How does a protein grip a surface that mixes exposed backbone, greasy side chains and positive charge? Our site poses that problem, with a strand lying beside a partly hydrophobic helix face and lysines on the flanks. It belongs to the CRM domain of maize CFM3, and the binder is a nanobody.

The target sequence: PSLSRRDTTNLRRLARGLPPHFALGRSRQLQGLANAMVKLWEKSSIAKIALKRGVQLTTSERMAEDIKKLTGGVMLSRNNEFIVFYRGKDFLSSELAE

The starting nanobody: EVQLVESGGRLVRTGGSLRLSCAASGYTSNTDGAGWFRQAPGKEREVVAAINWSDDDTWYADSVKGRFTISRDNAKNTVYLQMNSLKPEDTAVYYCARERDSFSIIIIPGLYDYWGQGTQVTVSS

The predicted pose of the binder on its target:
């Protein structure tokens, strides 16, 4: 993890004001979302994912870990409404994530 | 390659209803989602509703939730937007869009791959 505590706090504050970029239910097929996130990150540093009602905390935790592995992103925050990722300085392209 | 044609936009009174259609042609086998967006003069294009048919998941902007319904008919390769209880602020050009297989709802227009030309909806008071 290369983010300082100050940087993490600032990014979380910024992300709180953003509308979400994606919405996600209980799907376990996250490669498509990962590809879309990497494409977003060509011009942006934050991806905010809205969780649909009914997604359990354990399910969102598993999805967040899978998204991290697929994208190389840094998780900034996760709660019952959103998962927020930062692109990271070392994120992988969509070609490597596939 | 994929071409999208919207239809159904017209002038209606406040409180009225309208159904928009978006017929797709070409190779659509690598798309699993669609969205309706709208743009009023001087404003940015905004999401209205989205659907991903990998699990028939839907999403609606708060401004239209409960009034608009997105749906699809695979046999006709067509996506619909049913608009009820229309208000003057719904006046806009409505666009349909399709996205490549994401298995998720995409809310931002810049990630949609194919777009129609738009259909004008005007709601009079």
């Amino acid at each position: 993890p290369s983010l300082s505590r100050r940087d993490t706090t600032n990014l979380r504050r910024l992300a709180r004001g953003l509308p979400p970029h994606f919405a996600l239910g209980r799907s376990r097929q996250l490669q498509g979302l990962a590809n879309a996130m990497v494409k977003l990150w060509e011009k942006s540093s934050i991806a905010k994912i809205a969780l649909k009602r009914g997604v359990q905390l354990t399910t969102s935790e598993r999805m967040a870990e899978d998204i991290k592995k697929l994208t190389g992103g840094v998780m900034l925050s996760r709660n019952n409404e959103f998962i927020v990722f930062y692109r990271g300085k070392d994120f992988l392209s969509s070609e490597l994530a596939e | 390659e994929v071409q999208l044609v919207e239809s159904g936009g017209r002038l209606v009174r406040t409180g009225g209803s309208l159904r928009l259609s978006c017929a797709a042609s070409g190779y659509t086998s690598n798309t699993d989602g669609a969205g309706w967006f709208r743009q009023a003069p001087g404003k940015e294009r905004e999401v209205v509703a989205a659907i991903n048919w990998s699990d028939d998941d839907t999403w609606y902007a708060d401004s239209v939730k409960g009034r608009f319904t997105i749906s699809r008919d695979n046999a006709k390769n067509t996506v619909y937007l049913q608009m009820n209880s229309l208000k003057p602020e719904d006046t806009a050009v409505y666009y349909c869009a399709r996205e490549r297989d994401s298995f998720s709802i995409i809310i931002i227009p810049g990630l949609y791959d194919y777009w129609g030309q738009g259909t004008q909806v005007t709601v009079s008071s």

Numbering is sequential along each chain and follows no antibody scheme. Every structure and every change in binding here is computed rather than measured.

At the start, the binder's CDR3 runs along the target strand, I105 and I107 making backbone hydrogen bonds with target A23 and H21. From CDR2, D57 and T58 meet target K52. This design is our first lead.

## Mutant 1: position 103

With F103->Y, predicted binding is essentially unchanged. Both rings rest against target Q29, and the tyrosine version adds a backbone hydrogen bond there, while binder S104 loses contact with target L33. The changes may offset each other, and we keep the starting design.

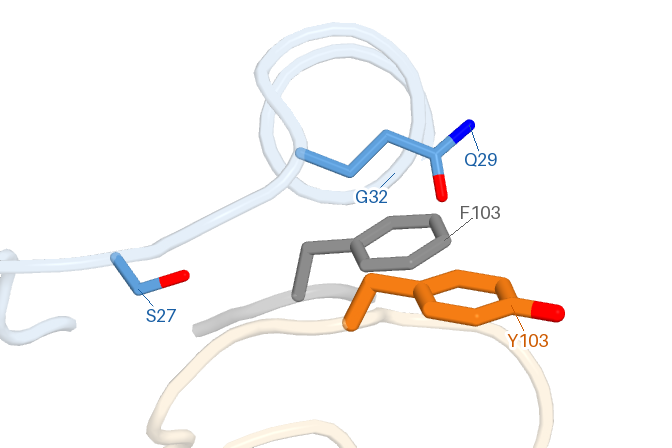
F103->Y near target S27, Q29 and G32, with the old side chain gray, the new one orange and target residues blue. Only one of the repeated predictions is pictured each time, with dashes for its possible hydrogen bonds; the text goes by what most predictions agree on, which may be fewer bonds.

## Mutant 2: positions 57 and 103

D57->K with F103->H is predicted to destabilize the complex greatly. The original residues touch target K52 and Q29, but the mutant cannot be placed reliably. Repulsion between the new lysine and K52 is plausible, though neither edit is tested alone. We keep neither.

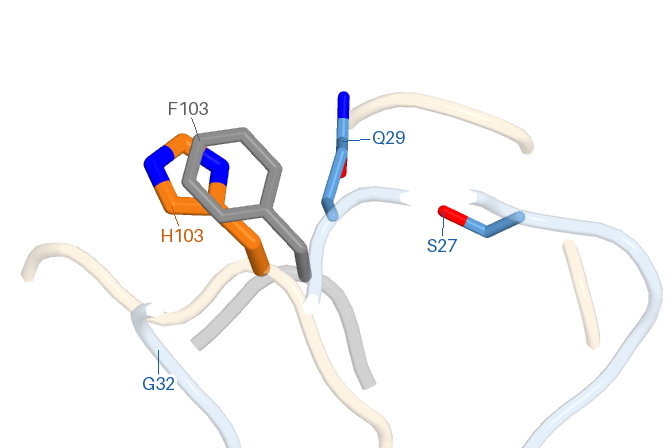
F103->H beside target S27, Q29 and G32.

## Mutant 3: positions 30, 108 and 111

Combine N30->S, I108->L and L111->G, and computed binding goes down sharply. In the current lead, N30 has no lasting target contact, I108 meets target H21, and L111 lies against target F22 and K39. The mutant gives no trustworthy structure, so we can only suspect that glycine removes useful hydrophobic packing. The starting design stays.

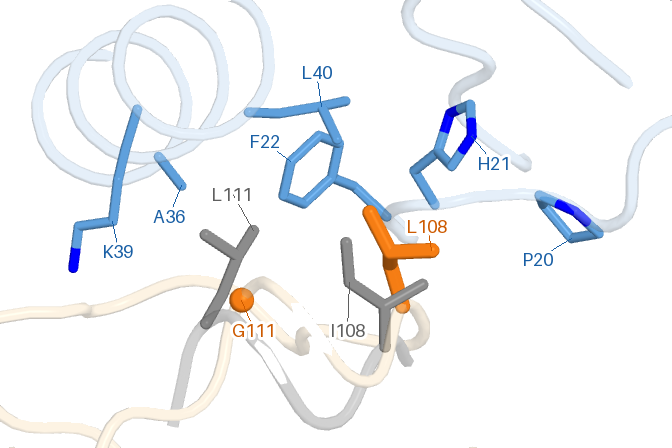
I108->L and L111->G with target H21, F22, K39 and L40.

## Mutant 4: positions 107 and 111

The mutant carrying I107->L and L111->V is predicted to bind more tightly. L107 keeps the contacts with target P20, H21 and F22, including the backbone bond to H21. V111 still touches target F22, picks up A36, and trades packing against K39 for a hydrogen bond through its own backbone. The pair may simply fit better between strand and helix. Both edits go forward in the current lead.

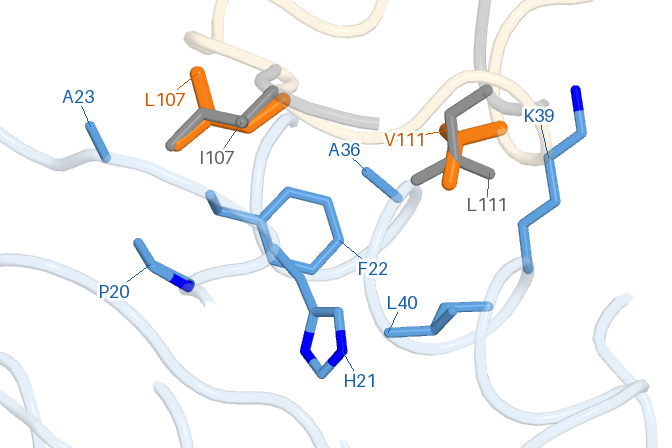
I107->L and L111->V with target P20, H21, F22, A36 and K39.

## Mutant 5: positions 102 and 111

S102->D with V111->W is computed to be strongly unfavorable. S102 only grazes target G32 and L33, and aspartate holds no consistent contact. Tryptophan spreads over target F22, A36, K39 and L40, but binder T58 loses its bond to target K52, and binder D113 its salt bridge to K39. The large ring may be shifting the binder. Both edits are dropped.

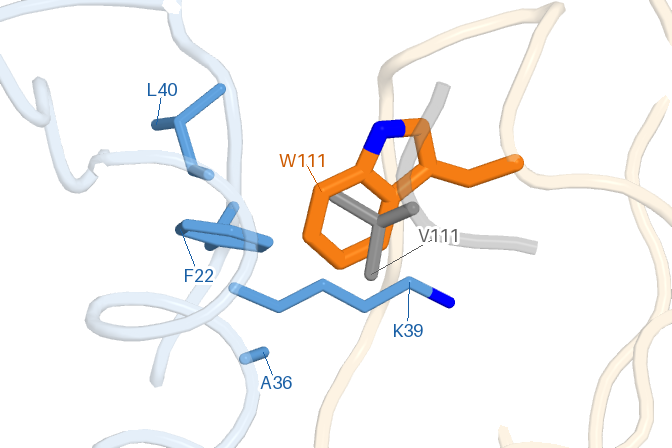
V111->W with target F22, A36, K39 and L40.

## Mutant 6: positions 105, 106 and 111

After I105->V, I106->F and V111->F, predicted binding is greatly reduced. V105 preserves the backbone pairing with target A23. F106 adds target A36, and F111 extends to target L40. Yet binder D57 no longer packs against target K52, and T58 loses its bond there. Extra bulk in CDR3 seems to cost contacts in CDR2, and the current lead stands.

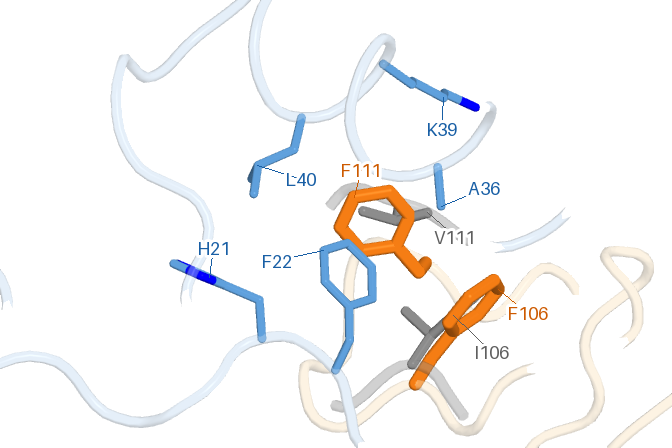
V111->F and I106->F with target H21, F22, A36, K39 and L40.

## Mutant 7: positions 58, 106 and 113

T58->Q, I106->N and D113->Y together send computed binding far down. The replaced residues provide a backbone bond to target K52, packing against F22 and the salt bridge to K39, respectively. With no dependable model of the mutant, a polar amide beside F22 and the missing charge both remain suspects. Nothing is carried forward.

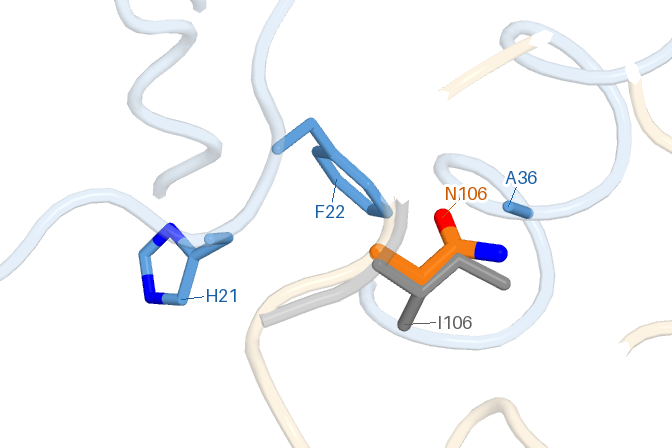
I106->N near target H21, F22 and A36.

## Mutant 8: positions 108 and 111

I108->S plus V111->L leaves predicted binding about where it was. Serine gives up target L40 but gains a backbone hydrogen bond with target H21, while leucine reaches L40 and lets go of A36. This looks like an even trade, so the current lead is retained.

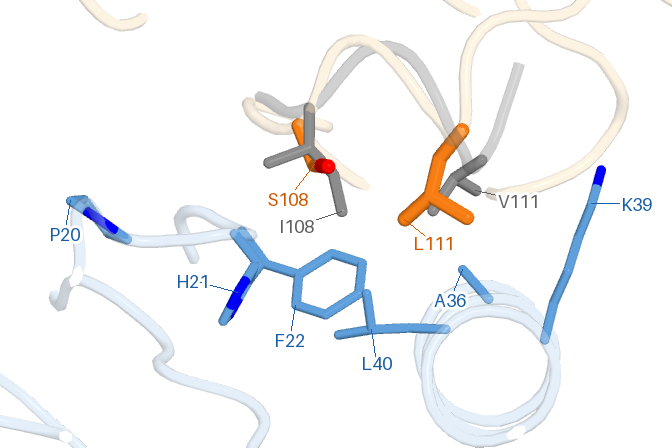
V111->L and I108->S with target H21, F22, A36, K39 and L40.

## Mutant 9: positions 57, 108 and 113

With D57->Y, I108->L and D113->R, the nanobody is predicted to bind more weakly. Tyrosine lies across target L24, G25 and K52, and L108 exchanges target L40 for a backbone bond with H21. Both aspartate salt bridges disappear, and R113 puts positive charge near target K39. The new packing probably cannot repay that electrostatic cost, and we set these edits aside.

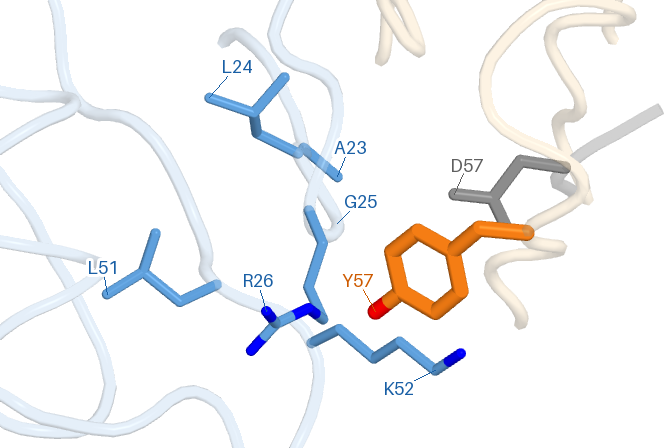
D57->Y among target L24, G25, R26 and K52.

## Mutant 10: position 107

The reversal L107->I is predicted to destabilize the complex substantially. Both isomers touch target P20, H21 and F22 and make the same backbone bond, so their own contacts do not explain it. However, binder V111 loses target F22, suggesting that the branching at 107 affects how nearby side chains settle. Leucine matters, at least alongside V111, and it stays.

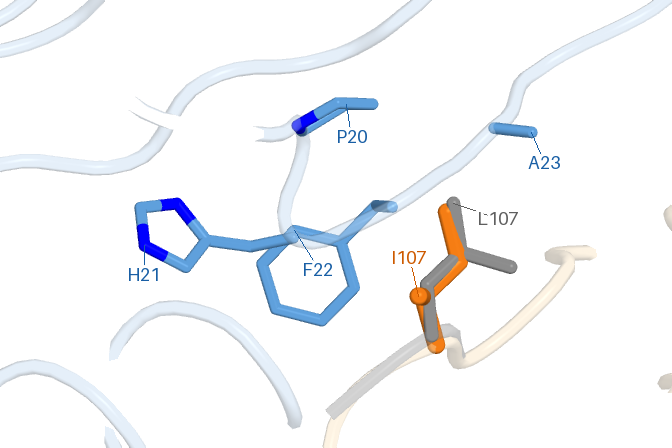
L107->I against target P20, H21, F22 and A23.

## Mutant 11: position 108

I108->S alone makes no appreciable difference to predicted binding. Again, contact with target L40 gives way to a backbone bond with H21. Nearby, binder G110 gains a hydrogen bond to target K43 as binder V111 loses one to K39. The current lead keeps isoleucine.

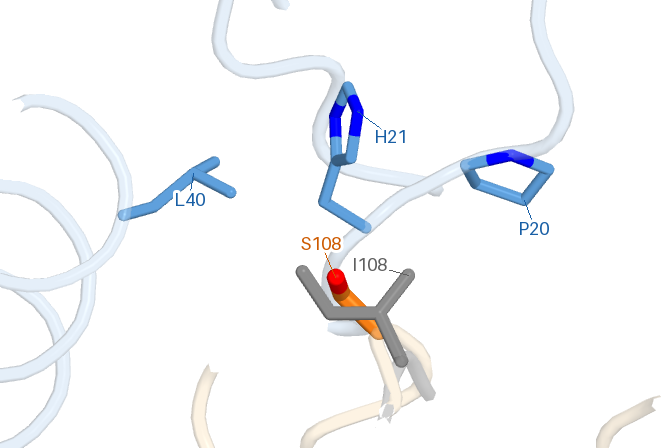
I108->S beside target P20, H21 and L40.

## Mutant 12: positions 57 and 113

For D57->Q with D113->W, computed binding falls steeply. The edits remove the charges that pair with target K52 and K39, and no reliable arrangement of the complex emerges. That fits a need for acidic partners, without telling us which matters more. Both aspartates stay.

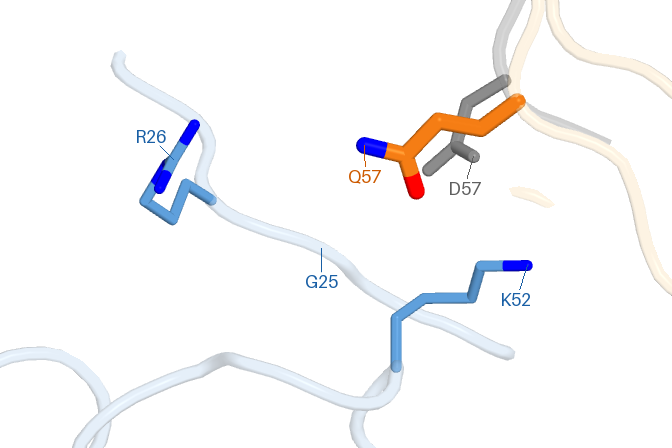
D57->Q near target G25, R26 and K52.

## Mutant 13: position 111

V111->W by itself is computed to be highly unfavorable. Tryptophan retains valine's contacts with target F22 and A36 and adds packing against K39 and L40. Meanwhile binder D57 and T58 lose contacts with target K52, and binder I108 leaves L40. So this edit suffices for a large predicted loss, probably by wedging the partners out of alignment. We keep valine.

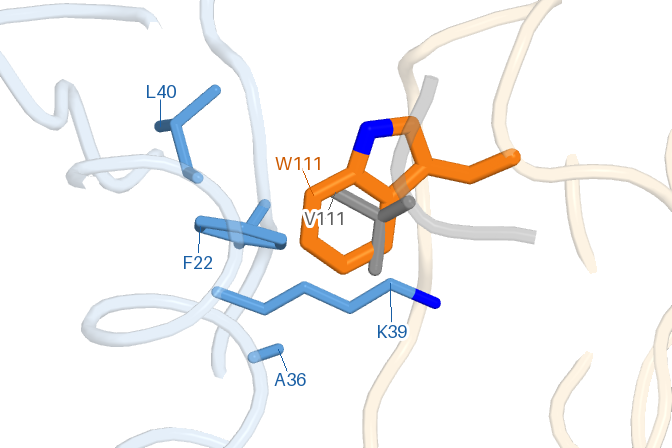
V111->W facing target F22, A36, K39 and L40.

## Mutant 14: position 103

With F103->S, predicted binding is improved. In the current lead the phenylalanine only brushes target Q29; serine lightly touches Q29, G32 and L33. Binder V111 actually loses its contact with target A36 and its bond to K39, so the contacts offer no clear explanation. Perhaps the loop settles more easily without a poorly buried ring. This mutant becomes the current lead.

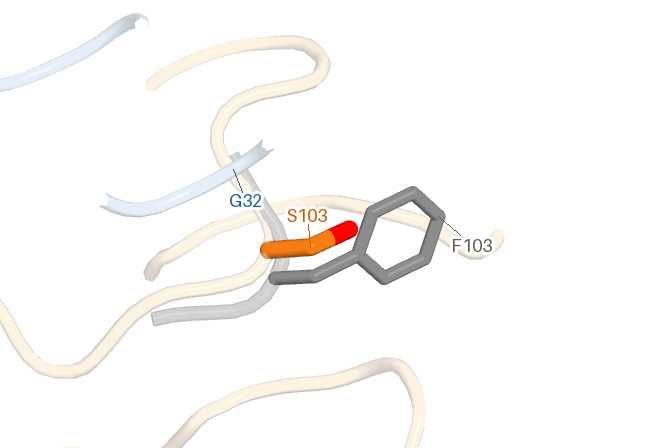
F103->S near target G32.

## Mutant 15: position 113

The single edit D113->Y is predicted to weaken binding severely. Tyrosine can lean on target K39 but cannot replace the salt bridge, and binder E99 loses its own bridge to that lysine. Binder V111 also slips off target F22 and L40. This is our most direct evidence for a negative charge at 113, and aspartate remains.

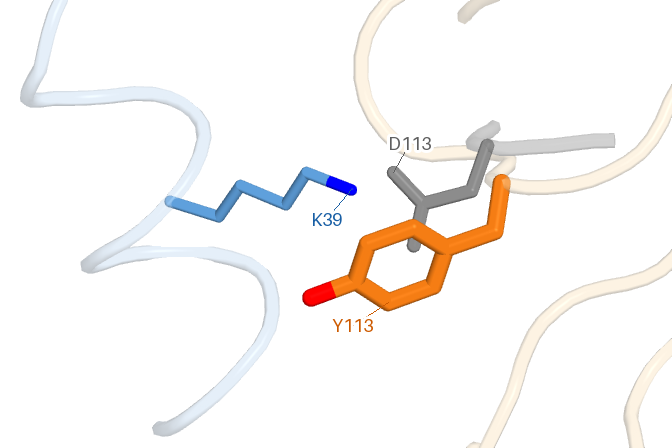
D113->Y beside target K39.

## Mutant 16: position 108

I108->M is computed to be roughly neutral. Like serine and leucine, methionine gains the backbone bond to target H21 and loses contact with L40. A longer, flexible hydrophobic chain apparently offers no net advantage, and we do not take it forward.

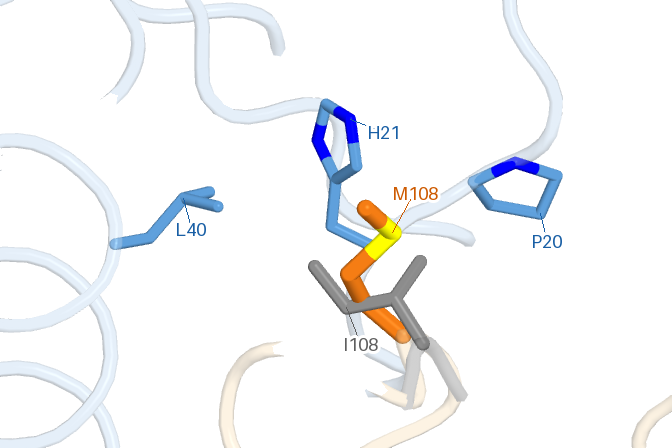
I108->M with target P20, H21 and L40.

## Mutant 17: position 108

When I108->S is made in the current lead, which now carries S103, predicted binding is reduced. We see the same exchange of target L40 for a backbone bond with H21 that was neutral earlier. This time binder S103 also gains hydrogen bonds to target S27 and Q29. These contacts do not account for the loss, which suggests a dependence on the rest of the loop. The current lead holds.

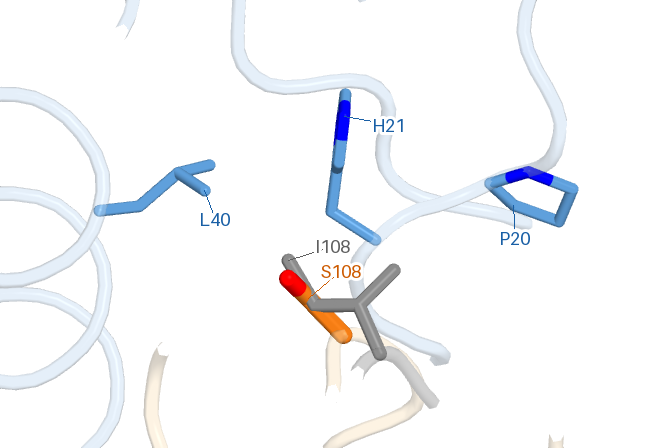
I108->S next to target P20, H21 and L40.

## Mutant 18: positions 103, 108 and 111

The combination S103->F, I108->S and V111->I is predicted to bind slightly more weakly. F103 rests on target G32, S108 makes its familiar exchange, and I111 adds target H21 to valine's F22 and L40. We cannot assign this small loss to any one edit, and the set is not adopted.

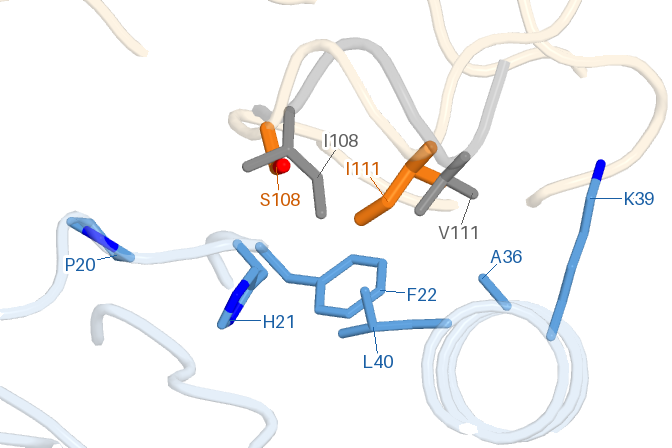
V111->I and I108->S with target H21, F22, A36 and L40.

## Mutant 19: positions 56, 102 and 108

With D56->G, S102->R and I108->S, computed binding goes up. Where S102 merely skims target G32 and A36, arginine lies along the helix against N35, A36 and K39. Position 56 has no persistent target contact before or after, and S108 again bonds to target H21 while leaving L40. Since I108->S alone is unfavorable in this background, arginine's long reach is an attractive explanation, although glycine could help indirectly. All three edits are kept.

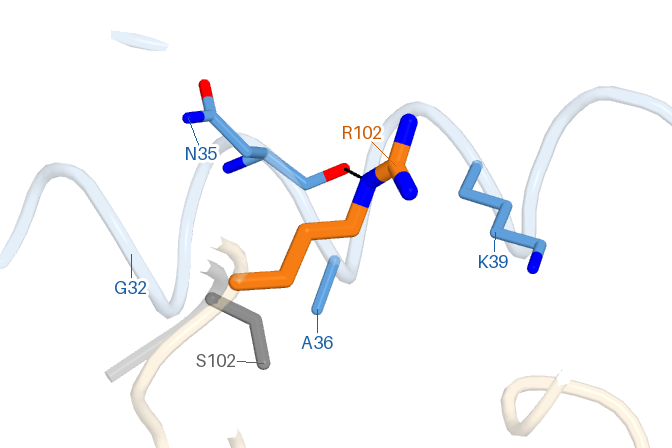
S102->R with target G32, N35, A36 and K39.

## The overall picture

Mutant 19 is the best design of the series, predicted to bind far more tightly than the start. It carries D56->G, S102->R, F103->S, I107->L, I108->S and L111->V.

Its sequence: EVQLVESGGRLVRTGGSLRLSCAASGYTSNTDGAGWFRQAPGKEREVVAAINWSDGDTWYADSVKGRFTISRDNAKNTVYLQMNSLKPEDTAVYYCARERDRSSIILSPGVYDYWGQGTQVTVSS

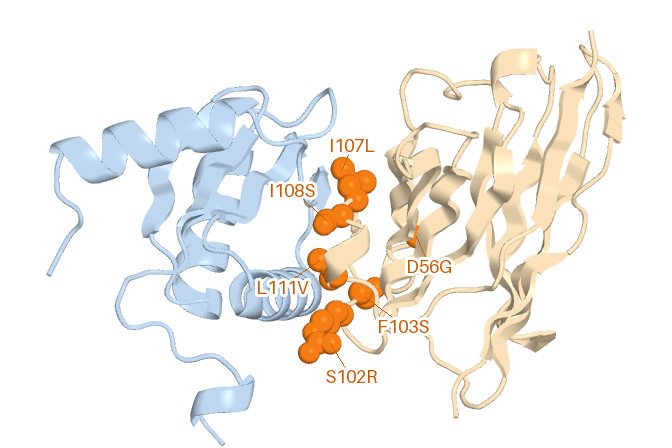
The whole final complex, with the target pale blue, the binder pale orange and side chains that differ from the start as orange spheres.

So what does this target want? The predictions favor a CDR3 that pairs its backbone with target A23 and H21, through binder positions 105, 107 and 108. Around target F22 and the neighboring helix they favor moderate aliphatic side chains: isoleucine at 106, leucine rather than isoleucine at 107, and valine or something close in size at 111.

At the edges, they favor aspartates at binder 57 and 113 facing target K52 and K39, with firmer evidence for 113. Binder T58 supports this through its backbone bond to K52, while W59 covers target A23. Small serine suits 103, and the best combination has a long arginine at 102 against the helix. The choice at 108 depends on the surrounding loop.

The predictions argue against removing or reversing those two negative charges and against tryptophan at 111; phenylalanine and glycine there are also suspect, though seen only alongside other edits. Extra local contact is a poor bargain when it loosens the hold on the target's lysines.